Target, the small ubiquitin-related modifier 2-A-like protein of Myzus persicae: MADSEVDTSTSCVQPVVSLKIILKVRTPDGMFMYFKIARATPLGKLMQKYCERYILELTNVIFRFNGRRVATTDTAASLNMEDGDIIQVYHTSRLQHI

Starting design, a 120-residue nanobody: QVKLQQSGGGLVQPGGSLRLSCAASESVSDTTINGWYRQAPGNQRELVATIRSGRPPEYADSVKGRFTISRDNAKNTVYLQMNNLEPGDTAVYYCNLADFGNSFAAPDYWGQGTQVTVSS

A model of the two together, with the target as the first chain:
């Protein structure tokens, strides 16, 4: 059946949702920001927190995992991320509204 | 703000050993992740080793079997024992600390860097 993470009855499918992993977000200058996040939580939460820390607009930042652009609706589960995985950040140039 | 004070490093011949230390100004705990990174000239900073409670230490492939990360929570200090050093290990080594406490996102802190030079 499911691995050791299942400790609930079959009538209430429970949760990879509560299992947290550490993701590392690598900045363009080679530094890291760490996130402890449930595998089912939308990565938009992580992306928003990153942008708040660095005073960036989300539209000016690209997040990639294994070369694939991360969408705000993606999750660690949907991208099959494991504990310790790295998300690479790129800052893009865009004309900003005044 | 956590301050990290590094010590150790220096010049060593190939095959030699060094031990790096990184003392934190505040308590380390089971929510703390410690790491060692290195940066050679012209390269990006690369992860060397990490340690956290409840998991085996992790190492870059290039240092497995030669380097050992450990920590002493009573002294708030993390160590990198480097054995069988090679010229390719020449770099500035940085310690890193991230502590989540109750947060989903942790600020990270960096030591000042220490030079390790391996030359024949």
């Amino acid at each position: 059946m499911a691995d050791s993470e299942v400790d609930t009855s079959t009538s209430c499918v429970q949760p990879v949702v509560s299992l947290k992993i550490i993701l590392k977000v690598r900045t363009p200058d080679g530094m890291f920001m760490y996130f402890k996040i449930a595998r089912a939580t939308p990565l938009g939460k992580l992306m928003q927190k990153y942008c708040e820390r660095y005073i960036l607009e989300l539209t000016n930042v690209i997040f990639r995992f294994n070369g694939r652009r991360v969408a705000t609706t993606d999750t660690a589960a949907s991208l099959n991320m494991e504990d310790g995985d790295i998300i690479q950040v790129y800052h893009t140039s865009r004309l900003q509204h005044i | 703000q956590v301050k990290l004070q590094q010590s150790g490093g220096g010049l060593v011949q190939p095959g030699g050993s060094l031990r790096l230390s990184c003392a934190a100004s505040e308590s380390v705990s089971d929510t703390t992740i410690n790491g060692w990174y290195r940066q050679a000239p012209g390269n990006q900073r690369e992860l060397v080793a990490t340690i956290r409670s409840g998991r085996p230490p992790e190492y870059a492939d290039s240092v497995k079997g030669r380097f050992t990360i450990s920590r002493d929570n009573a002294k708030n200090t993390v160590y990198l024992q480097m054995n069988n050093l090679e010229p390719g290990d020449t770099a500035v080594y940085y310690c890193n600390l991230a502590d989540f406490g109750n947060s989903f996102a942790a600020p990270d802190y960096w030591g000042q860097g220490t030079q390790v030079t391996v030359s024949s």

The site comprised target strand residues I22, K24 and G30 to I37, helix residues K45, L46, K49 and R53, and loop residues D29, D83 and G84. Numbering is sequential along each chain and follows no antibody scheme. All structures and binding outcomes were computed, not measured. The starting design, which could not be placed reliably on the target, served as the first working design.

In trial 1, R52->N in CDR2 with A98->W in CDR3 was about neutral for predicted binding. The tryptophan lay against target M33 and Y34, while the asparagine only grazed target I22. These contacts brought no net benefit, and neither substitution was kept.

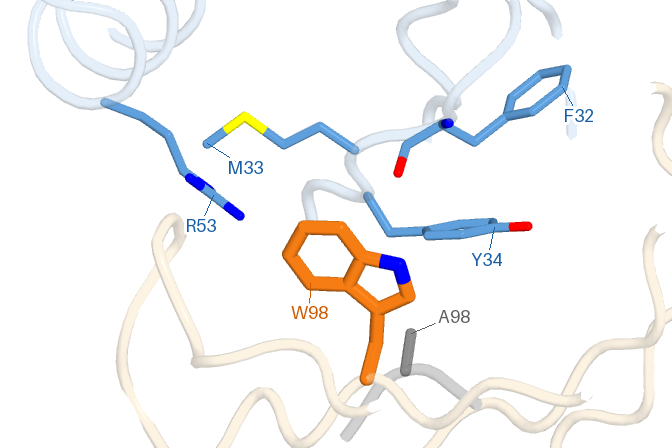
A98->W beside target F32, M33, Y34 and R53, with the old side chain gray, the new one orange and target residues blue. Only one of the repeated predictions is pictured each time, with dashes for its possible hydrogen bonds; the text goes by what most predictions agree on, which may be fewer bonds.

In trial 2, A105->L in CDR3 was predicted to bind far better than the working design. The nanobody now took a defined position, with its leucine against target M33, F35 and K49. The longer hydrocarbon side chain probably filled a nonpolar patch between strand and helix that a methyl group could not span. This variant became the working design.

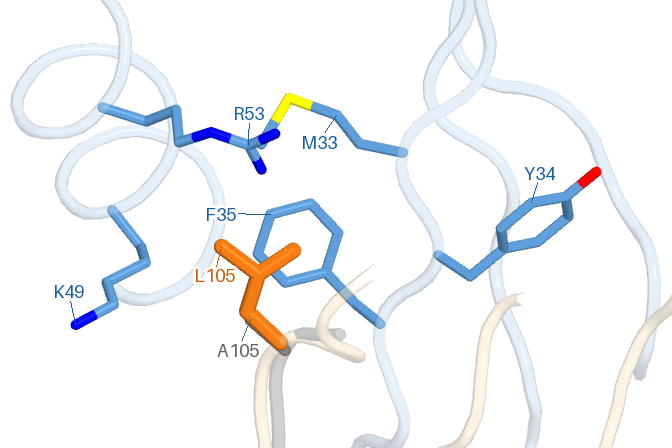
A105->L beside target M33, F35 and K49.

Relative to the working design, E58->Y in CDR2 made the predicted interaction far weaker in trial 3. The glutamate had formed a salt bridge with target K24, which an uncharged tyrosine cannot do. The variant had no dependable placement, suggesting that this charge pair helped orient the nanobody.

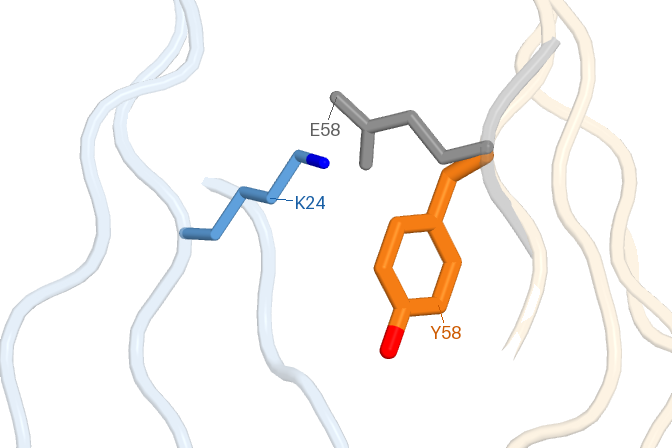
E58->Y beside target K24, with the variant laid onto the earlier design's pose.

In trial 4, F104->L in CDR3 was a large setback for predicted binding. The phenylalanine had nestled among target F35, I37, K45, L46 and K49, while its backbone hydrogen-bonded to that of target K36. With leucine, the arrangement of the complex became uncertain. A smaller, branched side chain may have filled this pocket less well than the flat ring.

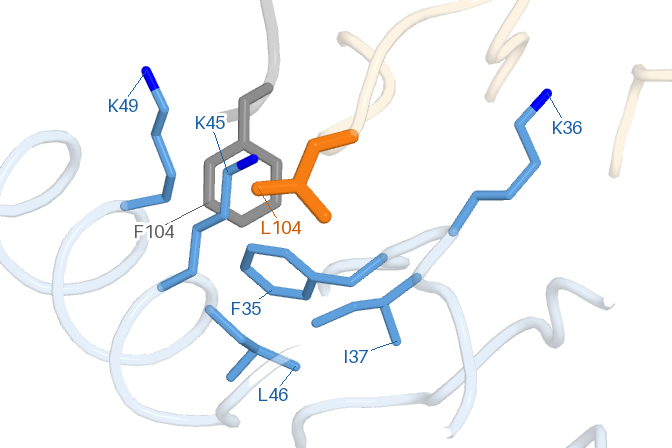
F104->L among target F35, I37, K45, L46 and K49.

In trial 5, L105->V was expected to bind far worse than the working design. Valine still met target F35 and K49 but no longer reached target M33. It is one carbon shorter than leucine, so reach appeared to matter here as well as hydrophobicity.

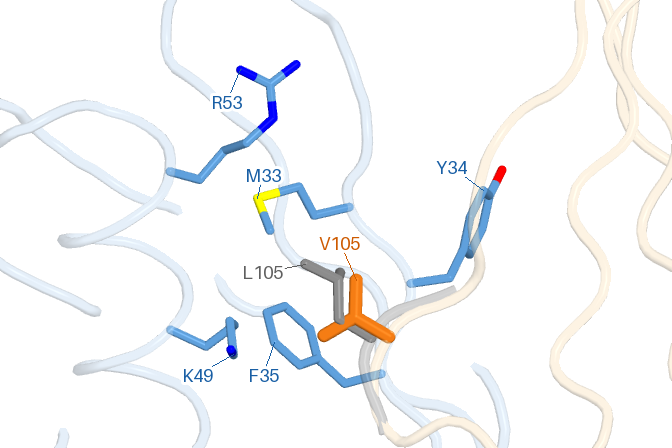
L105->V beside target M33, F35 and K49.

In trial 6, F104->W made the modelled interaction far weaker than that of the working design. No reliable binding orientation emerged. Tryptophan preserved aromatic character, but its double ring may have been too bulky for the space between target F35 and the helix.

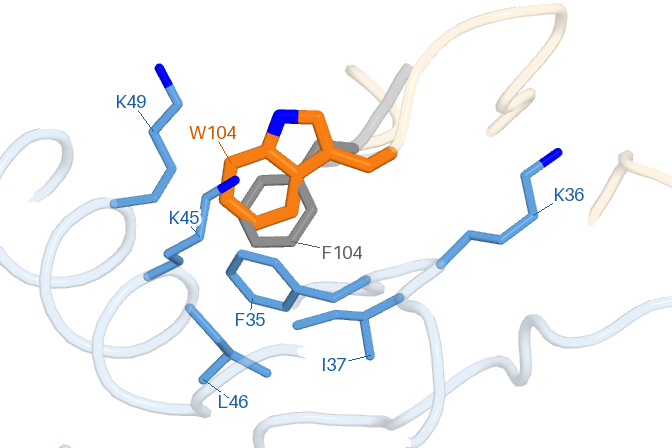
F104->W among target F35, I37, K45, L46 and K49.

In trial 7, F104->Y was strongly unfavorable for predicted binding. Tyrosine adds only a hydroxyl to the ring that had rested against target F35, I37 and L46, yet the nanobody's position became unresolved. That left no contacts from which to explain so large a loss in this design.

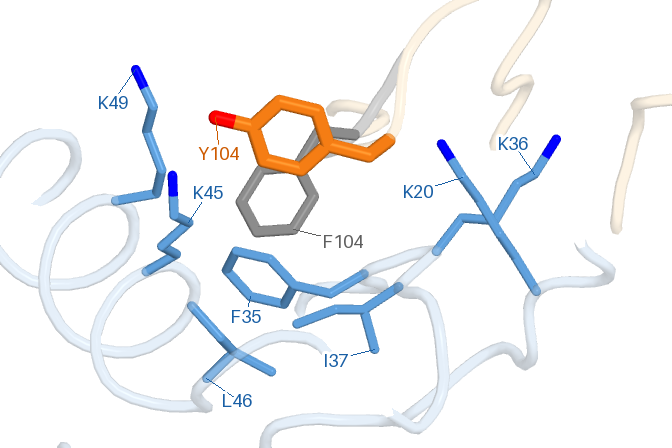
F104->Y with target K20, F35, I37, K45, L46 and K49.

Versus the working design, L105->M was predicted to bind far worse in trial 8. Methionine retained target M33 and F35 but lost target K49, and binder A98 no longer rested on target Y34. Together with the valine result, this suggested that leucine's length and branching let it meet strand and helix at once.

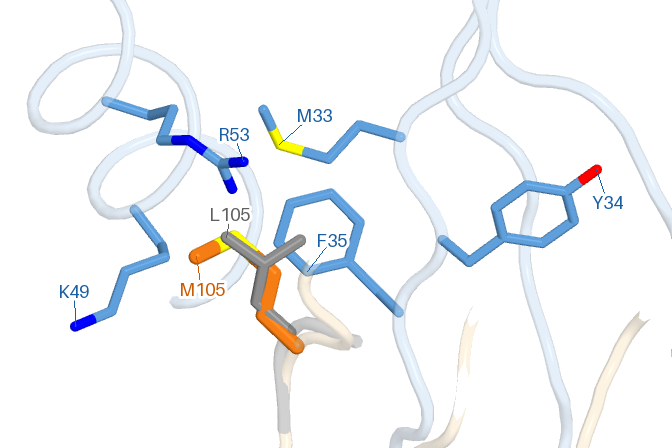
L105->M beside target M33, Y34, F35 and K49.

In trial 9, A106->F and D108->Y, both in CDR3, made the predicted interaction far weaker. The alanine had lain against target Y34 and shared a backbone hydrogen bond with it, while the aspartate had only brushed target F32 and R53. The variant could not be positioned with confidence. Two large rings may have crowded the backbone pairing, although their effects were not separated.

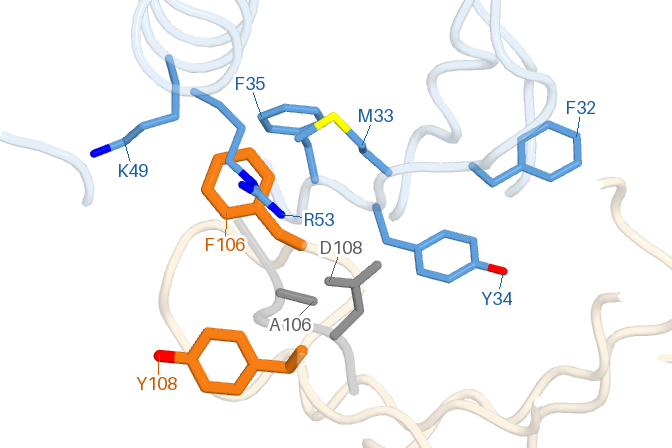
A106->F and D108->Y beside target F32, M33, Y34 and R53.

In trial 10, D108->G was a large loss for predicted binding. Despite the aspartate's marginal contact with target F32 and R53, its removal left no well-defined complex. The contacts did not explain this, though glycine's flexibility may have loosened CDR3.

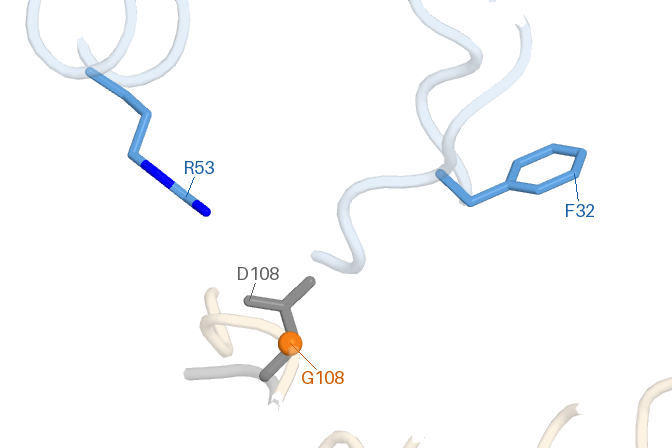
D108->G beside target F32 and R53, with the variant laid onto the earlier design's pose.

In trial 11, T50->W in CDR2 with F104->M was computed to bind far worse than the working design. Where threonine had skimmed target K24 and Y34, tryptophan pressed against both and against target I22 and G84. Binder I33 also gained contact with target I22. Methionine kept most of the phenylalanine's contacts, but both it and binder L105 lost target K49, and the salt bridge from binder E58 to target K24 disappeared. The added packing apparently could not offset these losses, which could not be assigned to either substitution alone.

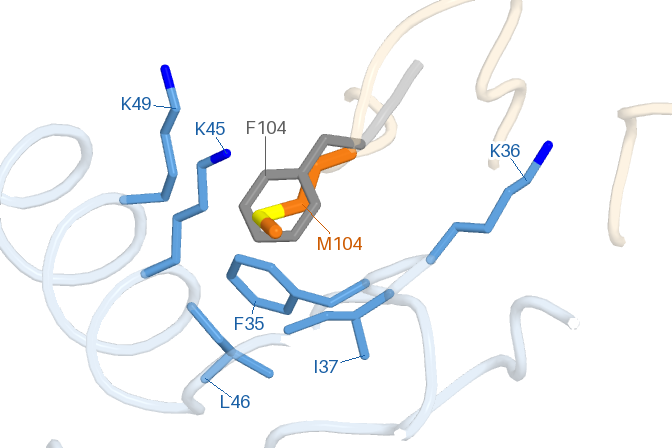
F104->M among target F35, I37, K45, L46 and K49.

In trial 12, I33->V in CDR1 and P107->K in CDR3 made the predicted interaction stronger. Valine touched target Y34 as isoleucine had, and neither proline nor lysine held a steady target contact. The contacts therefore showed neither the cause of the gain nor which substitution supplied it. Both entered the working design.

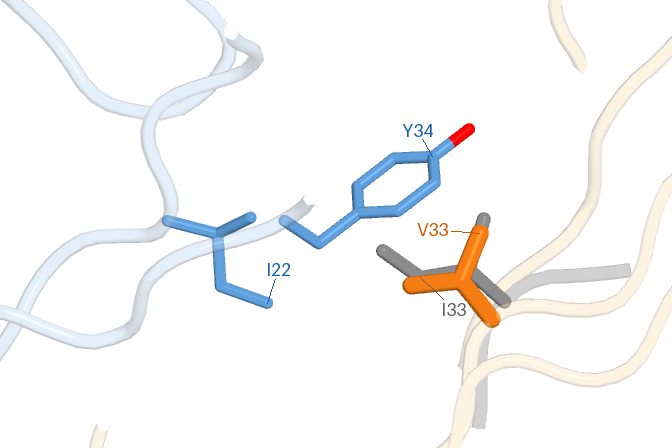
I33->V beside target I22 and Y34.

In trial 13, T31->D in CDR1 was roughly neutral for predicted binding. Aspartate turned a faint contact with target K36 into a salt bridge, but binder A106 lost its packing against target Y34. The two changes may have cancelled, or the charge pair may have gained little over contact with water. The substitution was not retained.

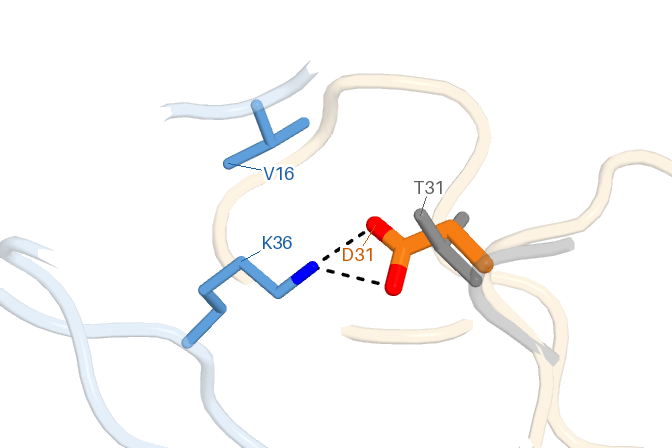
T31->D beside target V16 and K36, with the old binder laid onto the new pose.

Versus the working design, D108->Q was predicted to bind better in trial 14. In place of the aspartate's glancing contacts, glutamine hydrogen-bonded to the backbone of target F32 and lay against target Y34. Binder framework residue Y37 also gained a hydrogen bond to target Y34 while losing contact with target M31. Glutamine is longer than aspartate and can donate hydrogen bonds, which probably suited the strand's exposed backbone. It was carried forward.

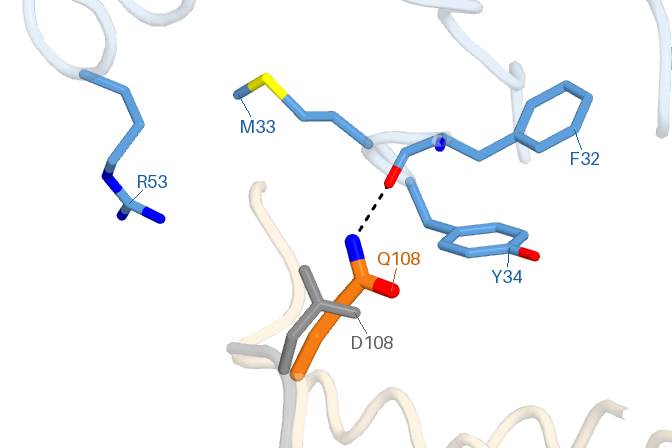
D108->Q beside target F32, M33, Y34 and R53.

In trial 15, T50->D left the predicted interaction about as strong as in the new working design. Aspartate formed a salt bridge with target K24, which threonine had scarcely reached, but binder R52 lost its packing against target I22. Because binder E58 already paired with that lysine, a second acid may have added little. Threonine was kept.

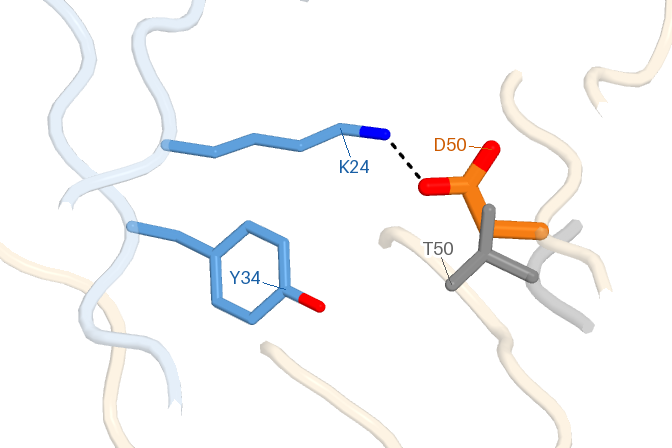
T50->D beside target K24 and Y34.

In trial 16, V33->S with F104->Y was unfavorable for predicted binding. The small, polar serine lost valine's contact with target Y34. Tyrosine kept target F35, K45 and K49 and the backbone bond to K36, but lost target L46. Elsewhere, binder R45, L47 and E58 parted from target M31, F32 and K24, respectively. The losses thus spread across the interface, and this trial alone could not apportion them.

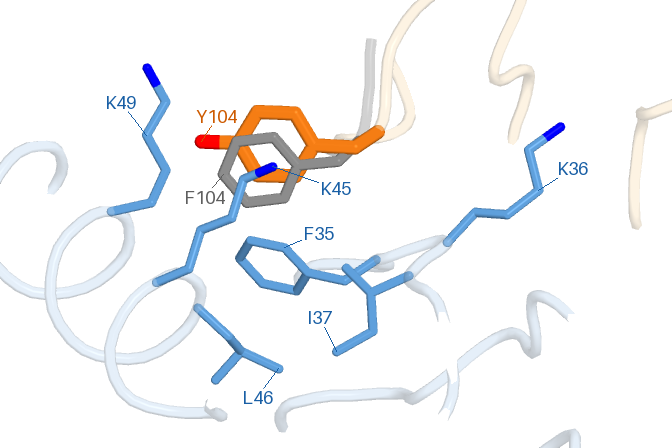
F104->Y among target F35, K45, L46 and K49.

In trial 17, N96->D with F104->I, both in CDR3, was expected to bind worse than the working design. Binder residue 96 stayed at the fringe of target Y34. Isoleucine preserved the backbone bond and most of the ring's packing but missed target L46. Poorer filling of the pocket, the new charge, or both could have been responsible.

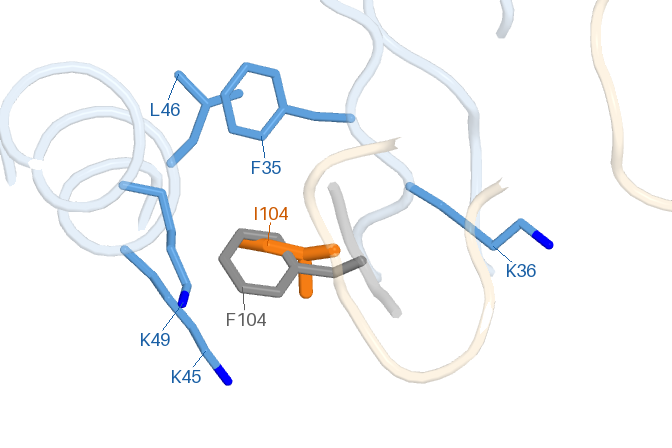
F104->I among target F35, K36, K45, L46 and K49.

In trial 18, F104->Y alone made the predicted interaction neither appreciably stronger nor weaker. Tyrosine traded contact with target L46 for target I37 and kept the backbone bond to target K36. It was not adopted. The contrast with trial 7 suggested that the substitutions acquired since had made the interface more tolerant. The result also implicated V33->S, alone or in combination, in the loss in trial 16.

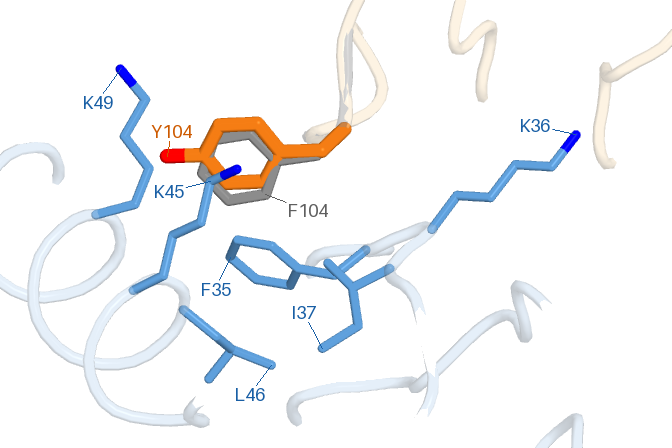
F104->Y among target F35, K36, I37, K45, L46 and K49.

In trial 19, N34->D in CDR1 with F100->L in CDR3 was favorable for predicted binding. Binder residue 34 had no persistent target contact in either form, and leucine met target I22, Y34, F35 and K36 just as phenylalanine had. The backbone of binder G101 gained a hydrogen bond to target K36. Binder Y37 regained target M31 but lost its packing with target F32 and its hydrogen bond to target Y34. The smaller leucine may have let CDR3 settle closer, although neither substitution was tested alone. Both were kept.

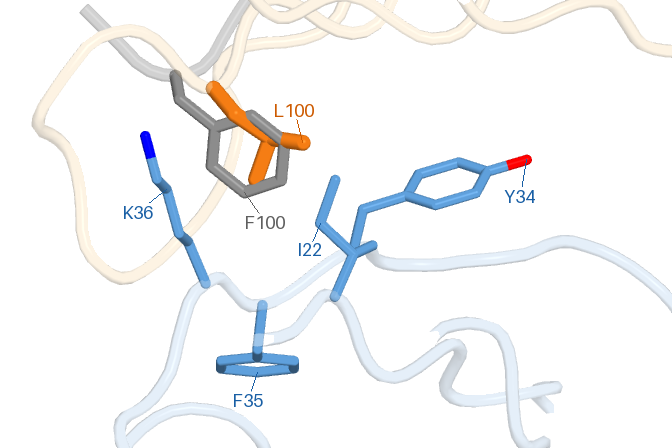
F100->L beside target I22, Y34, F35 and K36.

The best design overall carried I33->V, N34->D, F100->L, A105->L, P107->K and D108->Q. It had a confidently modelled interface and was predicted to bind far better than the starting design.

Final design: QVKLQQSGGGLVQPGGSLRLSCAASESVSDTTVDGWYRQAPGNQRELVATIRSGRPPEYADSVKGRFTISRDNAKNTVYLQMNNLEPGDTAVYYCNLADLGNSFLAKQYWGQGTQVTVSS

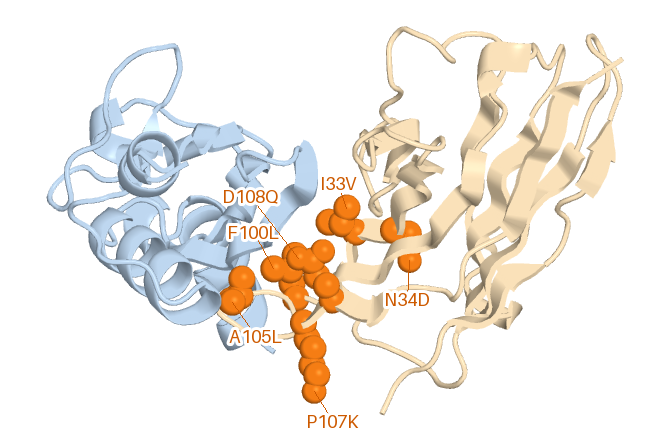
The whole final complex, with the target pale blue, the binder pale orange and side chains that differ from the start as orange spheres.

Overall, the predictions favored a CDR3 that ran along the target strand, hydrogen-bonding through the backbones of G101, F104 and A106 and through a glutamine at position 108. Two hydrophobic binder side chains spanned the gap between strand and helix. Position 105 called for leucine, which reached target M33, F35 and K49 together. Position 104 was best served by phenylalanine, with tyrosine matching it only in an already improved design. Around this core, nonpolar binder residues V33, A98, L100 and A106 covered target Y34, and framework residues Y37, R45, L47 and W110 covered target M31 and F32. Binder E58 paired with target K24, and binder R52 and R55 with target D83.

The predictions disfavored alanine, valine or methionine at binder position 105, leucine or tryptophan at 104, glycine at 108 and tyrosine in place of the acid at 58. Large rings at 50, 106 and 108, serine at 33, and methionine or isoleucine at 104 also fared poorly, though only paired substitutions tested them. Extra salt bridges to target K24 or K36 brought no predicted gain, so the results favored close side-chain fit and hydrogen bonding along the strand over additional charge pairs.